Q: I want to understand one surface of a target, the YCII-related domain-containing protein, that a nanobody is modelled to cover. It is a mixed patch: a helix with oily and acidic side chains, a neighbouring strand, and the loops beside them. These are the sequences, each numbered straight through from its first residue.
Target: MSGGSDRTRLYVRFAESDPAAAAQRAAQIEAHKAHLRNGEAMAEGFKILVSGPMSAVADGPSAALIIAQARSIEDVIAFSDADPFVIHGVYNRIHILSWTPTLSTISGLEPG
Starting nanobody: DVQLQASGGGSVQAGGSLRLSCVASQNISSFLGVGWYRQVPGSQRERVALINRDGIEYAGSVEGRFTISRDNAKNSIYLQMNNLKPEDSAVYYCRAQRNTAYWGQGTQVTVSS

Folding the sequences together gives this model.
Amino acid sequence: MSGGSDRTRLYVRFAESDPAAAAQRAAQIEAHKAHLRNGEAMAEGFKILVSGPMSAVADGPSAALIIAQARSIEDVIAFSDADPFVIHGVYNRIHILSWTPTLSTISGLEPG
Amino acid sequence: DVQLQASGGGSVQAGGSLRLSCVASQNISSFLGVGWYRQVPGSQRERVALINRDGIEYAGSVEGRFTISRDNAKNSIYLQMNNLKPEDSAVYYCRAQRNTAYWGQGTQVTVSS
């Protein structure tokens, strides 16, 4: 087999919403959901494992979390760049991080 | 990181015009979106105009009166504001988005009757 470019790793995209972007979010929600459903077409080995909104506990910004399997961070960045919520300014801050779980009881998210 | 410097605000009478400028410290051609927002104290910031890969979008309240443009060679984003109304008075902020949204420090626009 070829080298490490064929292997996948886990990545997190954490995105904080702009609280002033409610109209943009409403306008783009269906396109956003379609983008998530089609994530496996993004690149070979690319798969969205977990996705969901995160509510603010107080007056802080809400957010969204994606856990993805991908061969490179660049594939996750490209997926995020094409996200209608990113394109239309729904998010103020986006972090994309490599992730190595050390404890998990969730099937499919095994410690690596 | 990326710094944005907004300028061009000032005081004008209703019906007047202003042109806002925003200069980035880095090449803006790689940004996913660039835009202008405005905020009145005590209110939520609102989007005025956005350029992204899908084109240009305006808030309904400014459509036909405001024009956003960008000049990649000058790393600059502009907002031409015509037929200004007192309701347009606000601090205007430029925004540029890559993985993080970067904001200018704002420029005050005041439109008197």
């Amino acid at each position: 087999m070829s080298g490490g470019s064929d292997r996948t790793r886990l990545y997190v995209r954490f995105a904080e919403s702009d609280p002033a972007a409610a109209a943009q979010r409403a306008a783009q929600i269906e396109a956003h959901k379609a983008h998530l459903r089609n994530g496996e077409a993004m690149a070979e080995g690319f798969k969205i494992l977990v996705s969901g909104p995160m509510s603010a506990v107080a007056d802080g910004p809400s957010a969204a979390l994606i856990i993805a399997q991908a061969r490179s961070i660049e594939d996750v960045i490209a997926f995020s760049d094409a996200d209608p919520f990113v394109i239309h300014g729904v998010y103020n801050r986006i972090h994309i991080l490599s992730w190595t779980p050390t404890l998990s009881t969730i099937s499919g998210l095994e410690p690596g | 990181d990326v710094q944005l410097q907004a300028s061009g605000g000032g005081s004008v009478q209703a019906g007047g015009s202003l042109r806002l400028s925003c200069v980035a410290s880095q090449n803006i051609s790689s940004f996913l979106g660039v835009g202008w927002y405005r905020q009145v104290p005590g209110s939520q910031r609102e989007r005025v105009a956005l350029i992204n890969r899908d084109g240009i979008e305006y808030a309904g309240s400014v459509e036909g009166r405001f024009t956003i443009s960008r000049d990649n060679a000058k790393n600059s984003i502009y907002l031409q504001m015509n037929n200004l109304k007192p309701e347009d008075s606000a601090v205007y902020y430029c925004r540029a988005q890559r993985n993080t949204a970067y904001w200018g420090q704002g420029t005050q626009v005041t439109v008197s009757s």
What holds the two together at the outset?

A: On the target, the patch includes Asp81, Ala82, Ile87 and His88 from helices, Asn92 to Ile94 on a strand, and Asp18, Ala20 and Tyr91 in loops. The binder's Leu32, in CDR1, rests against Asp81. In CDR2, Leu50, Asn52, Arg53, Asp54 and Glu57 meet Ile87 and His88. In CDR3, Arg95 hydrogen-bonds to the backbone of Tyr91, while the backbones of Asn99 and Ala101 pair with those of Ile94 and Asn92. Framework Arg45 forms a salt bridge with Asp18. Every structure and every verdict here comes from a prediction model, by comparing its interface scores, and none from a laboratory measurement. Each variant is judged against the working design, which changes only when a variant is predicted to beat it.

Q: Suppose someone swapped in L32I and R95D together. Would that be an upgrade for binding?

A: No, a downgrade is predicted. Leu32 had lain against the target's Asp81, and Arg95 had bonded to Tyr91's backbone; the model places neither new side chain with confidence. Asp95 reverses a charge, which may suit this spot poorly, but the pair can't show which replacement does the harm.

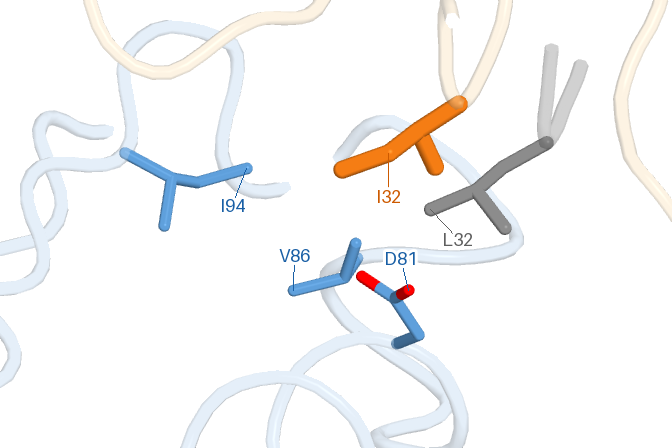
Close-up of L32I, with the old side chain gray, the new one orange, and target residues Asp81, Val86 and Ile94 blue. Here and below, any dashes link polar atoms that lie close in one sampled model; a bond that most other predictions lack is treated as absent in the text.

Q: Would the Q97N variant hurt the binder's grip on the target?

A: Yes, it is predicted to weaken binding greatly. Gln97, in CDR3, only grazes the target's Tyr91 and Ile94 in this model, yet Asn97 has no reliable position at all. Asparagine has the same amide on a shorter side chain, so lost reach is a plausible reason.

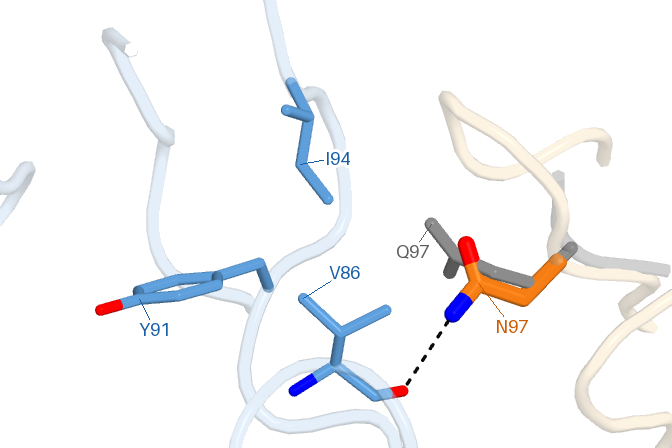
Close-up of Q97N beside target residues Val86, Tyr91 and Ile94.

Q: Does the pair R53Y and R95W hurt the binder's binding?

A: Yes, the predicted loss is large. Arg53 had touched the target's Ile87 from CDR2, and Arg95 had held Tyr91's backbone. Neither aromatic replacement settles into a trustworthy position. Both remove a positive charge near an acidic stretch of the target, which may matter, though the two effects can't be separated.

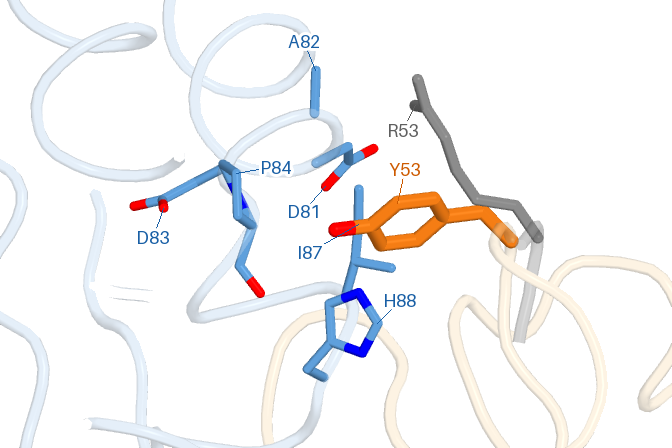
Close-up of R53Y, laid onto the earlier design's pose, with target residues Asp81, Ala82, Asp83, Pro84, Ile87 and His88.

Q: Is the R53K variant worth synthesizing if my goal is tighter binding?

A: Yes, likely worth it: the model predicts a plain improvement, so Lys53 joins the working design. Lysine keeps the positive charge and still lies against the target's Ile87. Neighbouring Asn52 loses its own contact with Ile87, however, so the listed contacts don't explain the gain.

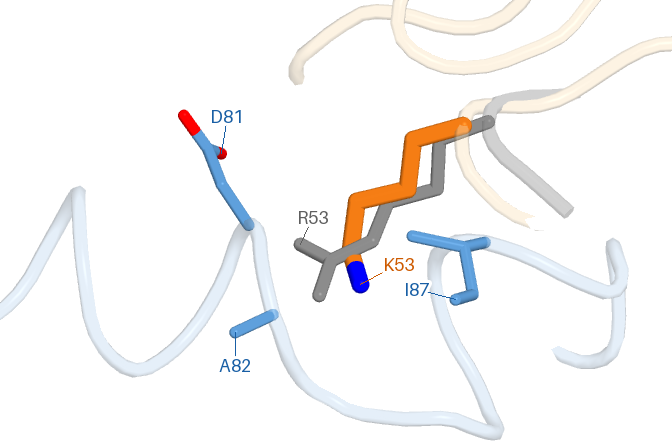
Close-up of R53K with target residues Asp81, Ala82 and Ile87.

Q: With Lys53 in place, how's binding affected by L32N plus N52L?

A: Negatively, and by a wide predicted margin. Leu32 had covered part of Asp81, and Asn52's side chain had bonded to the backbone of the target's Ile87. Neither replacement is confidently placed. The pair puts a polar group where an oily one sat and the reverse, a likely mismatch, with the blame unassigned.

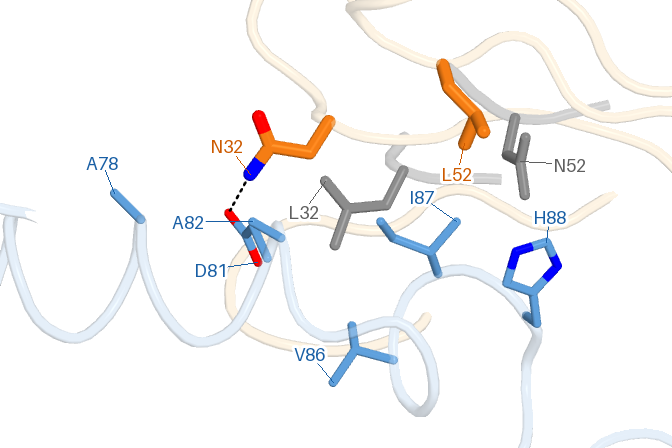
Close-up of L32N and N52L with target residues Ala78, Asp81, Ala82, Val86, Ile87 and His88.

Q: Suppose someone swapped in L32I by itself. Would that be an upgrade for binding?

A: No, a large downgrade is predicted. This variant isolates position 32: the contact between Leu32 and the target's Asp81 gives way to an isoleucine the model can't place dependably. Isoleucine is just as oily and similar in size, so the exact shape of the side chain probably matters here.

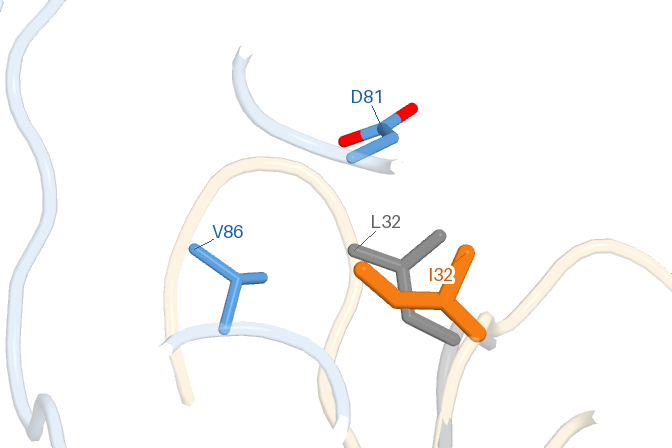
Close-up of L32I with target residues Asp81 and Val86.

Q: Would the L50E and N99G variant hurt the binder's grip on the target?

A: Yes, it is predicted to weaken binding severely. Leu50 had brushed the target's Ile87 and His88, and Asn99 had paired backbone to backbone with Ile94. Confidence in both positions disappears. Glutamate brings a charge to an oily contact and glycine leaves a bare, flexible backbone; either could contribute.

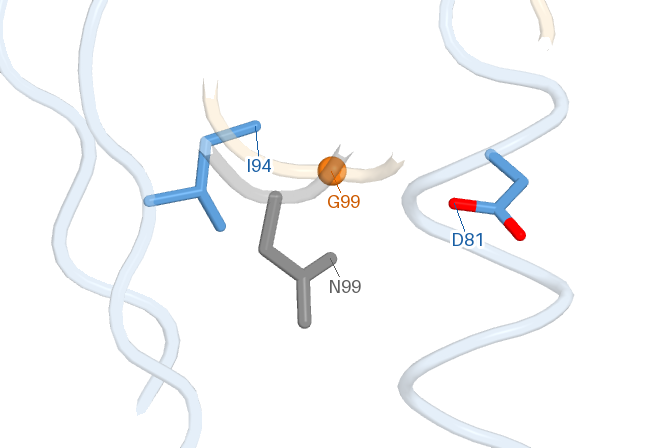
Close-up of N99G with target residues Asp81 and Ile94.

Q: Does S29L together with G33I hurt the binder's binding?

A: No, it helps, and the predicted gain is large. Both CDR1 replacements enter the working design. Position 29 has no steady target contact before or after. At 33, glycine touched nothing, whereas Ile33 lies against the target's Ile87, a plausible oily match. Asn52 now also meets Ile87, Lys53 reaches Ala82, and Arg95 bonds to Gly89's backbone. Because the replacements came together, Ile33's share is unproven.

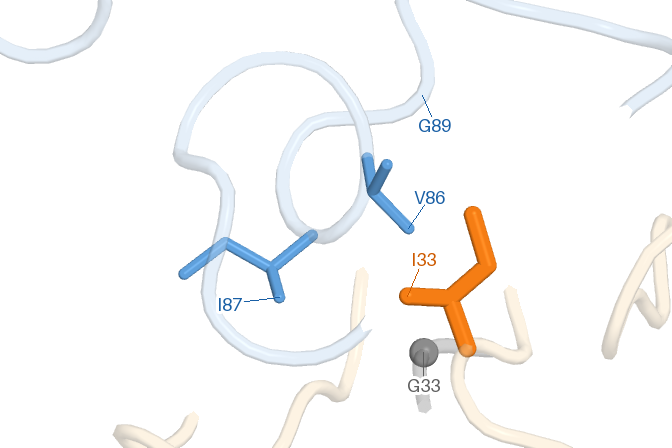
Close-up of G33I with target residues Val86, Ile87 and Gly89.

Q: Is the K53R variant worth synthesizing if my goal is tighter binding?

A: Probably not; predicted binding looks unchanged, and Lys53 stays. Arg53 keeps the contacts with the target's Ala82 and Ile87 and adds a hydrogen bond to Asp81's backbone, yet earns no clear advantage. Either positively charged side chain seems to serve here, and the extra bond apparently counts for little.

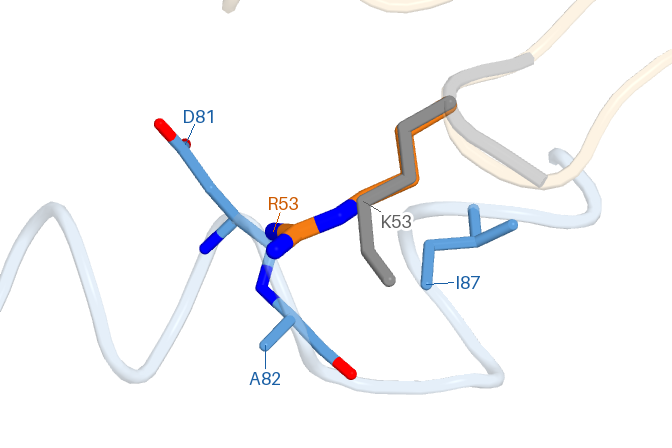
Close-up of K53R with target residues Asp81, Ala82 and Ile87.

Q: How's binding affected by R95K?

A: Negatively, according to the prediction, though not drastically. Arg95's side chain bonds to the backbones of the target's Gly89 and Tyr91; Lys95 merely skims both, and Lys53 loses its contact with Ala82. The charge is unchanged, so it can't be enough alone. Arginine's larger, multi-bonding head group is probably what counts.

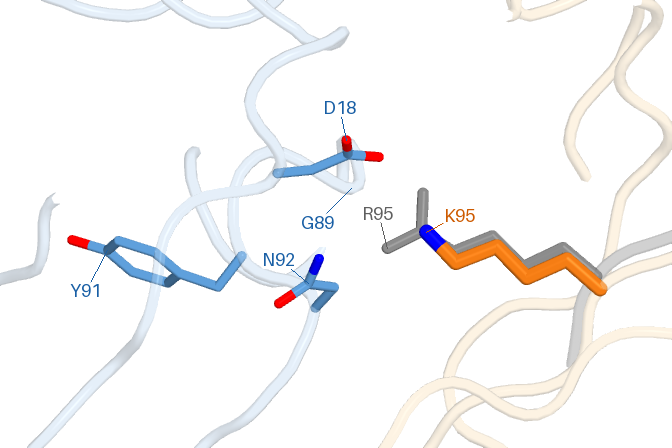
Close-up of R95K with target residues Asp18, Gly89, Tyr91 and Asn92.

Q: Suppose someone swapped in A101N. Would that be an upgrade for binding?

A: No, a steep downgrade is predicted. Asn101 keeps the backbone pairing with the target's Asn92 and even gains a further hydrogen bond to that residue. Elsewhere, Gln44 loses its bond to Pro19's backbone and Gln97 its contact with Asn92. The bulkier side chain may disturb a close fit, outweighing its new bond.

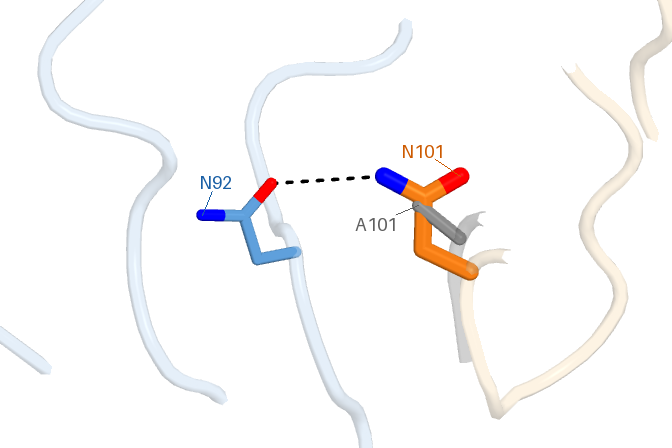
Close-up of A101N with target residue Asn92.

Q: Would the R95F and A101S variant hurt the binder's grip on the target?

A: Yes, the model expects much weaker binding. Arg95's bonds to Gly89 and Tyr91, and Ala101's pairing with the target's Asn92, can no longer be read from a confident structure. Phenylalanine can't replace arginine's side-chain hydrogen bonds, a likely factor, but the serine's part remains unknown.

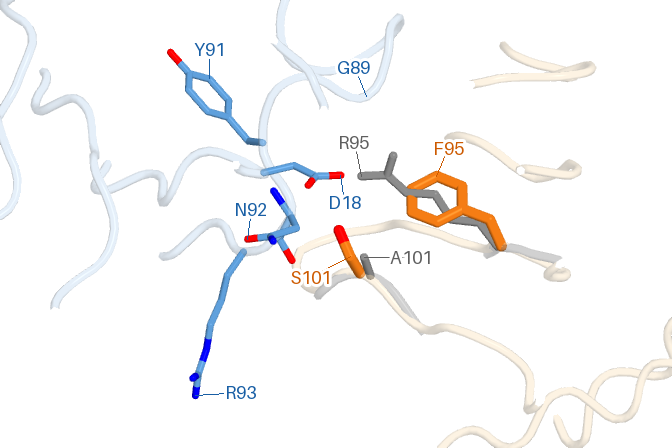
Close-up of R95F and A101S, laid onto the earlier design's pose, with target residues Asp18, Gly89, Tyr91, Asn92 and Arg93.

Q: Does L32W with N52W hurt the binder's binding?

A: Yes, badly, by prediction. Leu32 had sat against the target's Asp81, while Asn52 both touched Ile87 and bonded to its backbone. Neither tryptophan finds a position the model trusts. Two much larger side chains are probably hard to fit, though the variant doesn't say which is worse.

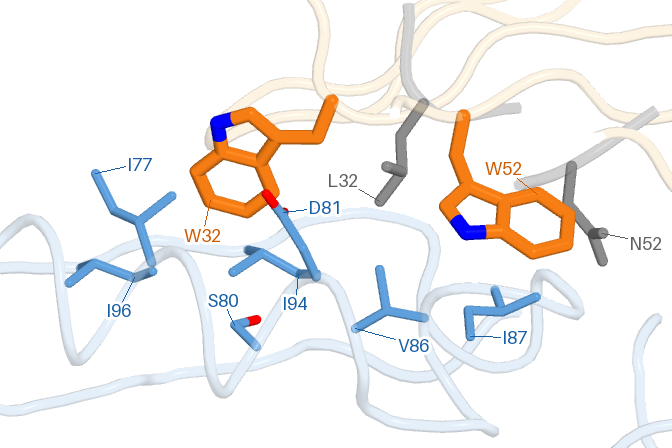
Close-up of L32W and N52W with target residues Ile77, Ser80, Asp81, Val86, Ile87, Ile94 and Ile96.

Q: Is the N99Y variant worth synthesizing if my goal is tighter binding?

A: Yes, likely worth it: a plain improvement is predicted, and Tyr99 is carried forward. The backbone pairing with the target's Ile94 survives, as does the side chain's contact with it. The kinds of contact are the same as before, but tyrosine's larger aromatic ring may offer that oily residue more surface.

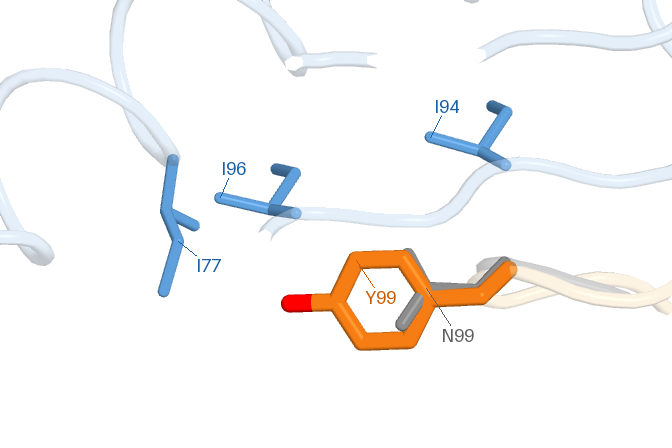
Close-up of N99Y with target residues Ile77, Ile94 and Ile96.

Q: With Tyr99 in place, how's binding affected by L32M plus Y99F?

A: Negatively, with a large predicted drop. Phe99 keeps its hold on the target's Ile94 and adds contact with Ile77, but Met32 has no lasting contact with Asp81. Gln44 also loses Ala20, and Arg95 loses Gly89. Methionine's more flexible chain may fit less well, but the pair leaves Phe99's own effect open.

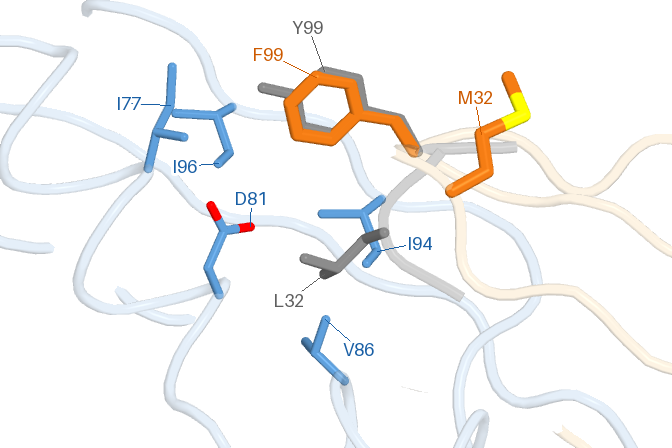
Close-up of Y99F and L32M with target residues Ile77, Asp81, Val86, Ile94 and Ile96.

Q: Suppose someone swapped in E57M. Would that be an upgrade for binding?

A: No, more of a wash in the prediction, so Glu57 stays. Glu57, in CDR2, hydrogen-bonds to the target's His88; Met57 lies against the same histidine instead. One polar contact is traded for one nonpolar contact, and the two seem to be worth about the same.

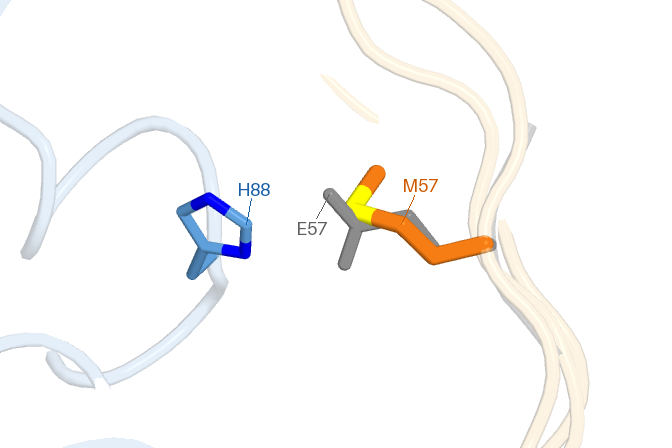
Close-up of E57M with target residue His88.

Q: Would the Q97E variant hurt the binder's grip on the target?

A: Yes, it is predicted to weaken binding greatly. In the working design, Gln97's side chain bonds to the backbone of the target's Tyr91. Glu97 is nearly the same size but has no dependable position. The likely problem is its negative charge in place of a neutral amide.

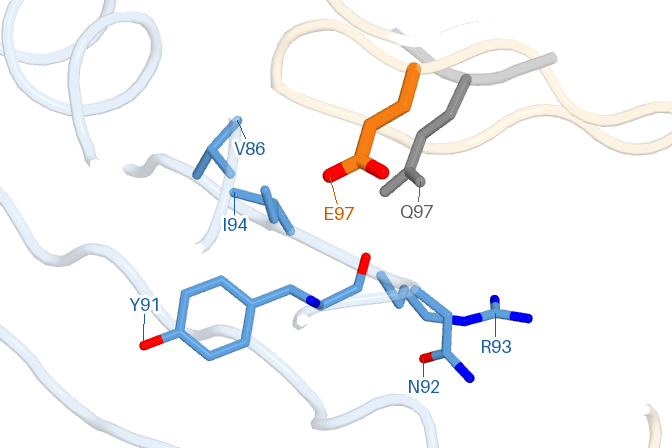
Close-up of Q97E with target residues Val86, Tyr91, Asn92, Arg93 and Ile94.

Q: Does Q97L hurt the binder's binding?

A: Yes, and the predicted loss is again large. The same bond to Tyr91's backbone is at stake, and leucine's oily side chain can't form it, which probably explains much of the drop. The model gives Leu97 no firm position.

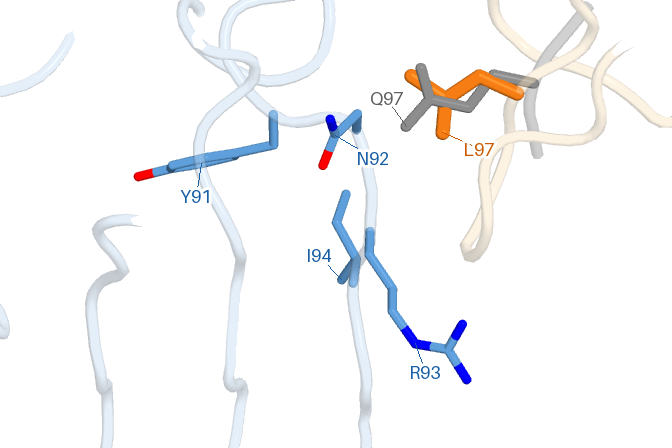
Close-up of Q97L with target residues Tyr91, Asn92, Arg93 and Ile94.

Q: Which design stands as the overall best?

A: The one carrying S29L, G33I, R53K and N99Y, predicted to bind far better than the starting nanobody.
Final nanobody: DVQLQASGGGSVQAGGSLRLSCVASQNILSFLIVGWYRQVPGSQRERVALINKDGIEYAGSVEGRFTISRDNAKNSIYLQMNNLKPEDSAVYYCRAQRYTAYWGQGTQVTVSS
Its interface is modelled with confidence, and includes a salt bridge between the binder's Arg98 and the target's Asp81 that the starting model lacked.

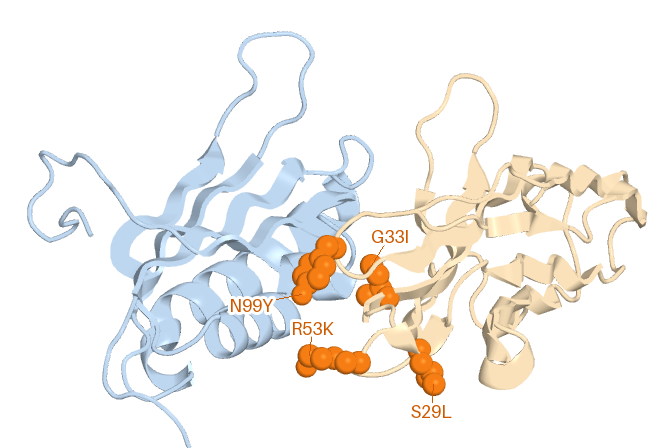
The whole final complex, with the target pale blue, the binder pale orange, and the side chains that differ from the start as orange spheres.

Q: So what does this target want from a binder?

A: The predictions favor guarding CDR3 first. Position 97 wants glutamine's full length and neutral amide: shorter, charged and oily substitutes all fail alone. Position 95 wants arginine, since even lysine loses ground. Position 101 favors small alanine; asparagine fails alone, and serine was tried only alongside R95F. Position 99 favors tyrosine over asparagine, next to Ile94, while glycine and phenylalanine appeared only in losing pairs.

In CDR1, keep Leu32 beside Asp81. Isoleucine fails alone, and asparagine, tryptophan and methionine all sit in losing pairs. Ile33 beside Ile87 looks helpful, but it arrived with Leu29, so the credit is shared.

In CDR2, a positive charge suits position 53, as lysine or arginine. Asn52 and Leu50 look worth keeping, though their replacements were tested only in pairs. Position 57 is tolerant: a polar or an oily partner for His88 serves equally well. Framework Arg45, facing Asp18, and Arg47, near Gln24 and His88, were never varied, so their importance is only suggested by their contacts.

Above all, avoid judging a replacement by one added contact: A101N and K53R each gain a hydrogen bond, and neither is predicted to improve binding.